User: Which surface of the target does this binder cover? The target is bis(5'-nucleosyl)-tetraphosphatase [asymmetrical] from the PVC group, and the design is an 82-residue minibinder.

Target sequence: MPQSLKSCGVLITRGDPIDSFLLMEHADRWDLPKGHVDPGETDIECALREMEEETGIPRSAVQLDPDFSFVQRYEVCNKRTNGVWVPKTLLIFLGTLVEDSPITLTEHIGCRWFPWAPPHMIQTRAIDPLLEAVEAYLRDKP

Starting binder: SLEAFLRNANFSPEDEAKFREVDRMKQRFFDRQKRKEQEGGLSPEEAKRQADRDFGELYREFRRRIANWPADAREAIYMAFG

In silico complex, binder last:
Amino acid sequence: MPQSLKSCGVLITRGDPIDSFLLMEHADRWDLPKGHVDPGETDIECALREMEEETGIPRSAVQLDPDFSFVQRYEVCNKRTNGVWVPKTLLIFLGTLVEDSPITLTEHIGCRWFPWAPPHMIQTRAIDPLLEAVEAYLRDKP
Amino acid sequence: SLEAFLRNANFSPEDEAKFREVDRMKQRFFDRQKRKEQEGGLSPEEAKRQADRDFGELYREFRRRIANWPADAREAIYMAFG
Repeated sequence: MPQSLKSCGVLITRGDPIDSFLLMEHADRWDLPKGHVDPGETDIECALREMEEETGIPRSAVQLDPDFSFVQRYEVCNKRTNGVWVPKTLLIFLGTLVEDSPITLTEHIGCRWFPWAPPHMIQTRAIDPLLEAVEAYLRDKP
Repeated sequence: SLEAFLRNANFSPEDEAKFREVDRMKQRFFDRQKRKEQEGGLSPEEAKRQADRDFGELYREFRRRIANWPADAREAIYMAFG
């Protein structure tokens, strides 16, 4: 029985300075490529594997910023937790697309490159806090 | 826990009561799934197909029940139940 869960993912961006970022589409919400950590896997390995699996973008096409991560903690109760309320940690890395790559959808119904135009008002709980953290980080970067 | 989730969701009292009904429906669903697993009688492939159908129906009913909720509340629900 899991006592806590961890998922890792990537906010994939384009441009220097950033001009757009990728979100994956569900029927009634946007999400990031992410998933649960496998045994023996580091957080970065998980994030890149899930990115490859869900978008088809190879890890060689994305450069992760070693100095940024975003952490979100919340309660979940779903199929994976077998109906039990469990704390979950979501860890998101910041990635730059350095090589054009076509997107192949697997579990999402679509995807979209959103313009980088802070402040963002896409999804108040799941997306906007991440984008605000990235904006602040980039503003304070030498 | 449910109570930790509710503290952060910031529902109106009316919406909280509705959510507690949805949570009870979901918990009864999981209780039924446990009983089906304990009873057996299906091959692993058949059991998986039935479980997939049952979860599909749960999530469709779930979406129907919250469809007219405020967007922020729906988002909190999807984070917790997705």

Expert: It covers the target strand from Y74 to C77, the following stretch through W85, and patches around R125 and D28. Every structure and outcome here is computed, and none comes from measurement. Each variant is compared with the reference, the best design so far, initially the starting binder.

User: How does S1H+F55D+Y59S affect recognition of the target?

Expert: Predicted recognition suffers greatly. H1 keeps the backbone hydrogen bond to target E75. In helix 3, S59 gives up a marginal contact, and D55 forms a salt bridge with target K79 while binder D52 loses its own. Relocating that bridge may be poor compensation for removing aromatic rings.

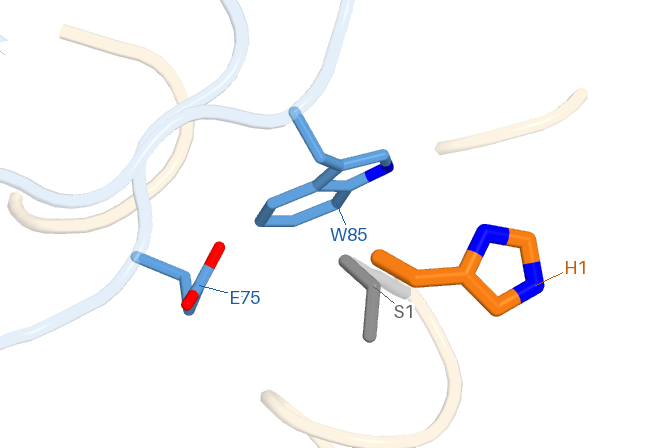
S1H is shown near target E75 and W85, with the old side chain gray, the new one orange and target residues blue. Each close-up shows one of several predicted models, with close polar atoms joined by dashes; some don't hold up in repeat predictions, and the text doesn't count them.

User: Does S1Y+F5K compromise binding relative to the reference?

Expert: Yes, predicted binding is far worse. Y1 loses the bond to target E75. K5 in helix 1 still meets target E75 and W85, but binder L2 and A4 lose their contacts. Lysine may replace a flat hydrophobic ring poorly, though either swap could be responsible.

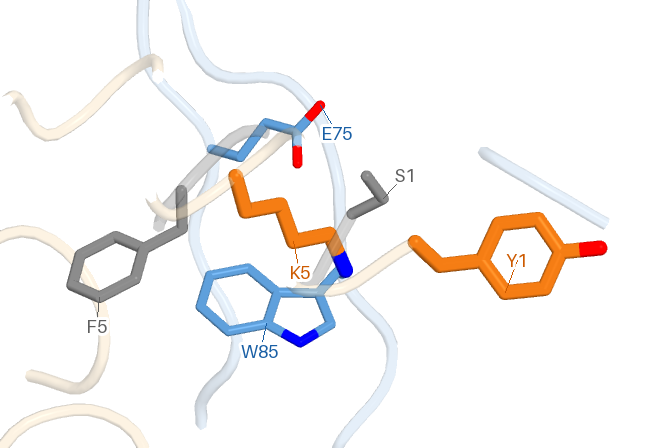
S1Y+F5K is shown with target E75 and W85.

User: Could S1L+L2E+D23L weaken the interaction?

Expert: Yes, it is predicted to weaken it. L1 trades its hydrogen bond for contact with target E75, W85, V86 and P87, while E2 and L23 both lie against W85. Binder F81 loses target C77. That loss, or a charge beside the tryptophan, may outweigh the added packing.

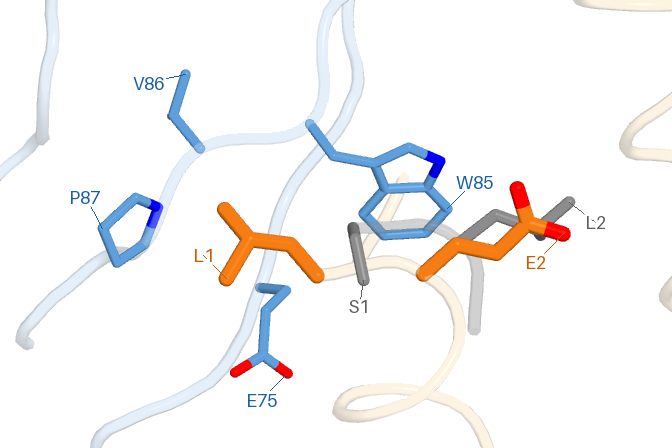
S1L+L2E is shown with target E75, W85, V86 and P87.

User: What does A4G+D23E+F30I do to recognition?

Expert: Modelled recognition falls sharply. G4 loses target E75, and position 23 still only grazes target W85. In helix 2, F30 spans target K79, N82 and G83, whereas I30 reaches only G83. Reduced coverage and glycine's tendency to loosen helices are plausible causes.

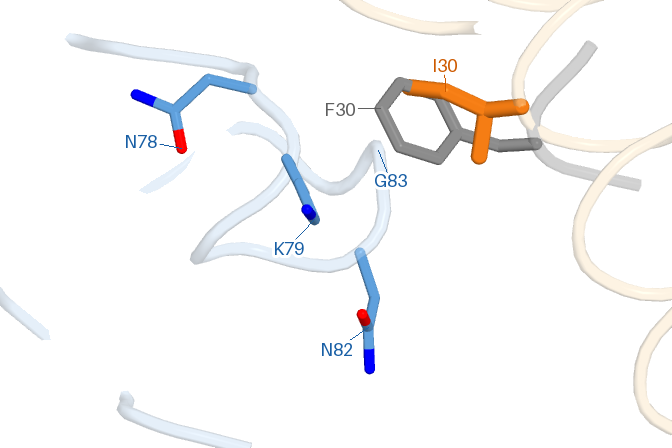
F30I is shown with target N78, K79, N82 and G83.

User: Does N8R+A9P+E75D compromise binding?

Expert: Yes, it is expected to. R8 brings positive charge close to target R125, and P9 loses the backbone hydrogen bond to that arginine. Binder D75 retains the glutamate's bonds to the target backbone, so repulsion and proline's disturbance of helix 1 seem likelier explanations.

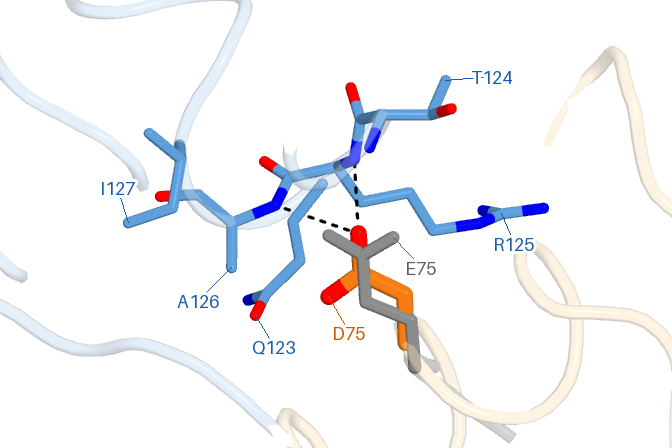
Binder E75D is shown with target Q123 through I127.

User: Could F30Y+E37K+W69F weaken the interaction?

Expert: Unlikely; it is predicted to strengthen it, and this variant becomes the reference. Y30 stays against target N82 and G83 and adds a hydrogen bond to the backbone of target K79. Binder D23 settles against target W85, although binder D52 loses its salt bridge. Positions 37 and 69 have no steady target contact, making the new hydroxyl an attractive but unproven explanation.

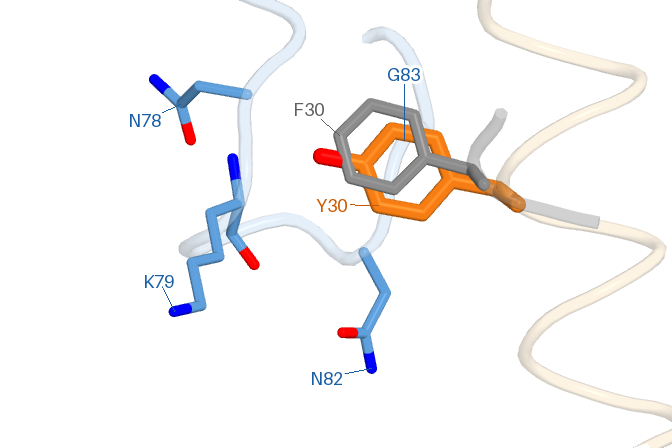
F30Y is shown with target N78, K79, N82 and G83.

User: How does recognition respond to F19Q+Y59F+F81Y?

Expert: It is predicted to suffer greatly, and the binder cannot be placed reliably. In the reference, binder F19 and F81 both lie against target W85, while Y59 skims target K79. Added polarity may disrupt the hydrophobic cluster around the tryptophan, but the new contacts are unknown.

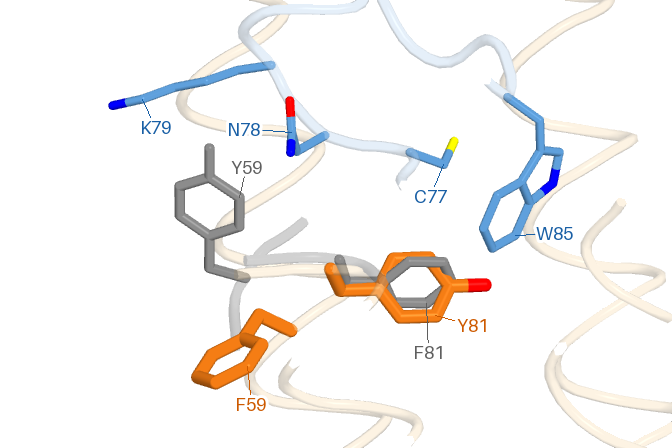
Y59F+F81Y is shown with target C77, N78, K79 and W85.

User: Is binding compromised by Y30S+F55D+A80Y?

Expert: Yes, severely in the prediction, which finds no dependable arrangement. The swaps remove the rings beside target K79 and enlarge binder A80, which sits against target W85 and bonds backbone to backbone with target C77. Tyrosine may not fit such close quarters.

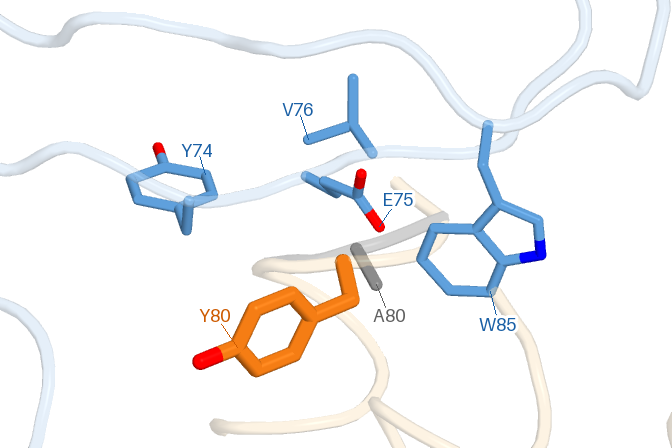
A80Y is shown with target Y74, E75, V76 and W85.

User: Might S1W+L2I+E75T weaken the interaction?

Expert: Yes, weaker binding is expected. W1 spreads across target E75 and W85 through P87, and I2 keeps its contact with W85. In helix 4, however, T75 loses the glutamate's hydrogen bonds to the backbone of target R125 and A126. Threonine is probably too short to replace them.

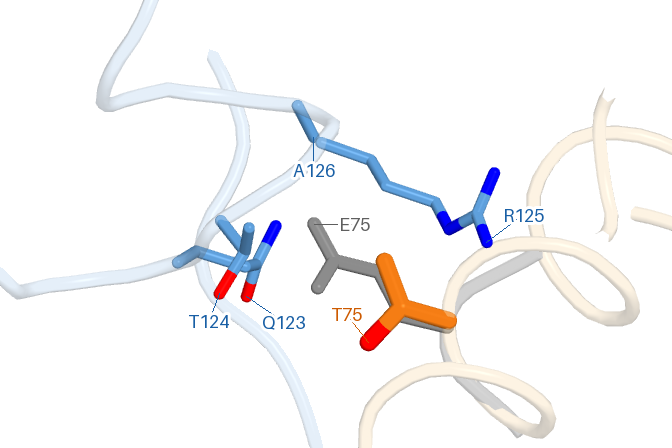
Binder E75T is shown with target Q123 through A126.

User: What is the effect of A9T+D23G+Q27S on recognition?

Expert: Predicted recognition suffers. T9 preserves the backbone bond to target R125, but G23 loses its hydrogen bond and packing with target W85, and S27 no longer bonds to the backbone of target G83. Shortening these side chains appears to loosen helix 2's hold.

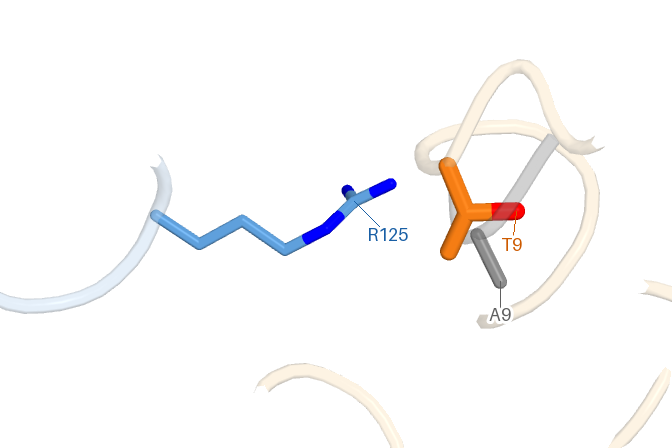
A9T is shown with target R125.

User: Does F5W+F81Q compromise binding?

Expert: No, predicted binding roughly matches the reference, which stays unchanged. W5 keeps an aromatic face against target E75 and W85. Q81 gives up packing with target C77 and W85, but its backbone bonds to target N78, and that of binder G82 bonds to target K88. Gains and losses may cancel.

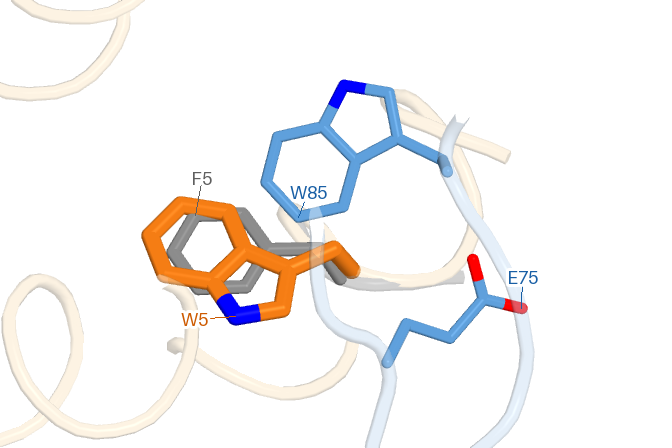
F5W is shown with target E75 and W85.

User: Could F19L+K26E+Q27R weaken the interaction?

Expert: Yes, the modelled interaction is weaker. R27 keeps the bond to target G83, but L19 loses target W85 and E26 loses the bond to target C77's backbone. Leucine may lack the reach, and a carboxylate cannot donate a hydrogen bond as lysine does.

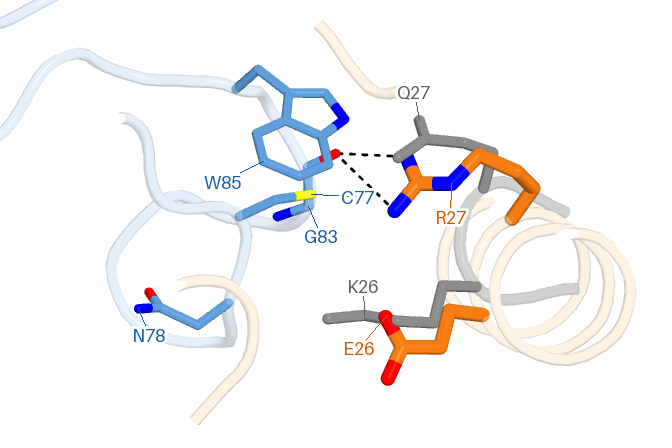
K26E+Q27R is shown with target C77, N78, G83 and W85.

User: Can you explain how F5H+D72H+F81W affects recognition?

Expert: Computed recognition is far poorer. H5 retains the phenylalanine's partners, but H72 loses the salt bridge to target R125. W81 only brushes target C77 and N78 and no longer rests against W85. Lost charge pairing and an oversized ring could both contribute.

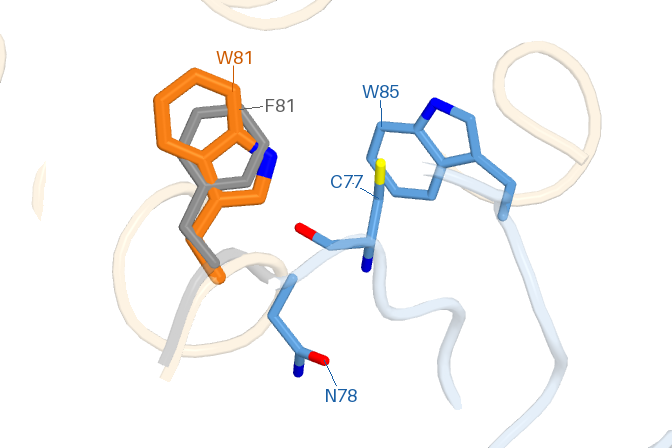
F81W is shown with target C77, N78 and W85.

User: Does D23A+D72R+F81Q compromise binding?

Expert: Yes, predicted binding declines. A23 loses target W85, and R72 replaces the salt bridge to target R125 with a glancing contact between like charges. Q81 again trades packing for a backbone bond. Since it is tolerated alongside W5, the other swaps look more suspect.

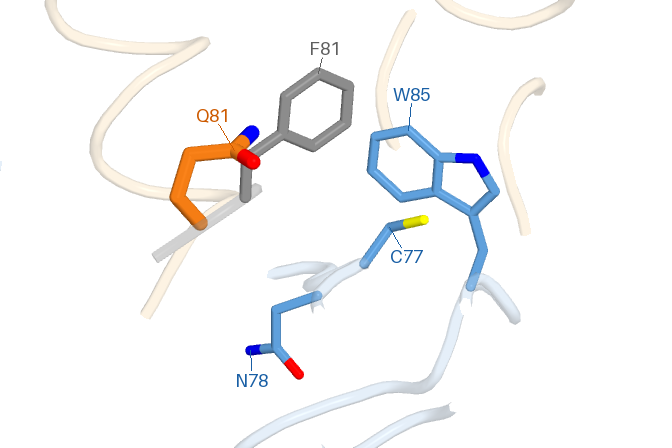
F81Q is shown with target C77, N78 and W85.

User: Could E75P+A80L weaken the interaction?

Expert: Yes, a large loss is predicted, with no trustworthy placement of the binder. In the reference, both positions tie helix 4 to the target backbone. Proline removes the carboxylate and may distort the helix, while leucine may crowd the approach to target C77.

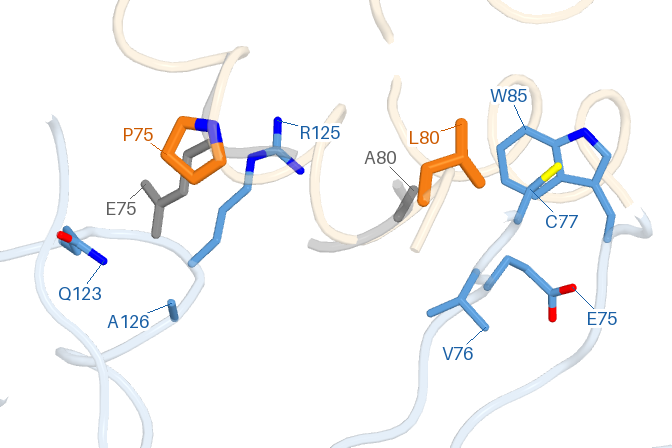
E75P+A80L is laid onto the reference's pose, with target E75 through C77, W85, Q123, R125 and A126.

User: How does F62Q+Y78Q affect recognition?

Expert: Predicted recognition improves, and this variant becomes the reference. Q78 in helix 4 keeps the hydrogen bond to target D28 but sheds the tyrosine's packing against D28 and R29. Position 62 has no steady target contact before or after. Glutamine may suit this charged patch, but the contacts do not explain the gain.

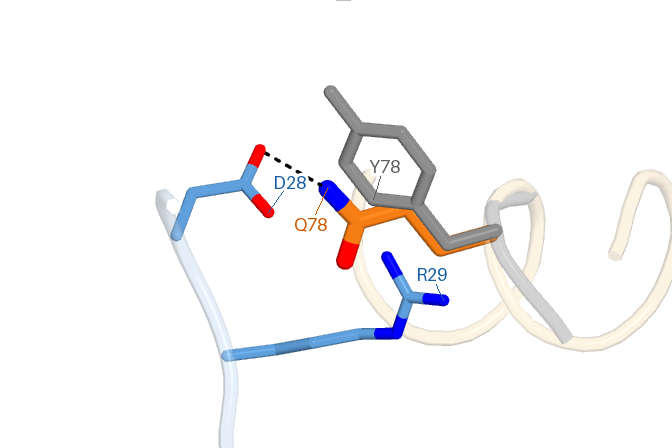
Y78Q is shown with target D28 and R29.

User: Which design is best overall?

Expert: The one carrying F30Y+E37K+F62Q+W69F+Y78Q, which is predicted to be far better than the start and has a confidently modelled interface.

Its sequence: SLEAFLRNANFSPEDEAKFREVDRMKQRFYDRQKRKKQEGGLSPEEAKRQADRDFGELYREQRRRIANFPADAREAIQMAFG

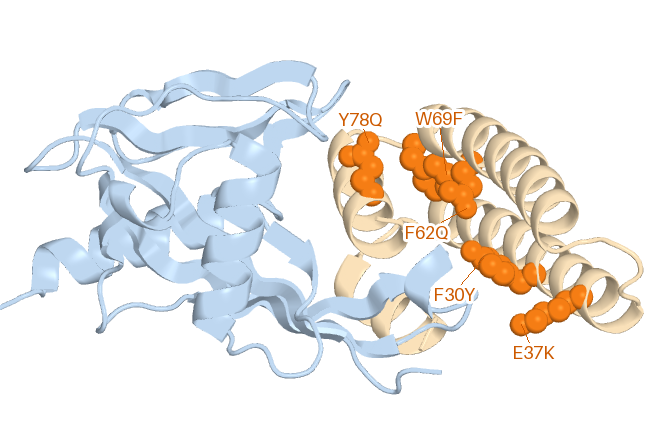
The whole final complex is shown with the target pale blue, the binder pale orange and side chains that differ from the start as orange spheres.

User: What does this target want from a binder?

Expert: The swaps come in groups, so individual preferences are inferences. Around target W85, the predictions favor hydrophobic binder residues: L2, F19 and phenylalanine or perhaps tryptophan at 5. Position 81 suits phenylalanine, with glutamine tolerated alongside W5. A small A80 appears to let the backbones meet at target C77.

Along helix 2, they favor hydrogen bonding side chains with enough reach: D23 to target W85, and K26, Q27 and Y30 to the target backbone between C77 and G83. Binder F55 supplies a ring beside target K79.

At target R125, they favor acids, with binder D72 pairing with its charge and binder E75 bonding to the loop's backbone. Binder M79 adds hydrophobic contact nearby, and Q78 offers a polar partner for target D28.

They disfavor positive charge near target R125, bulk at binder position 80, charge at 2 or 5, shortened side chains on helix 2's contact face, and proline or glycine within the contacting helices.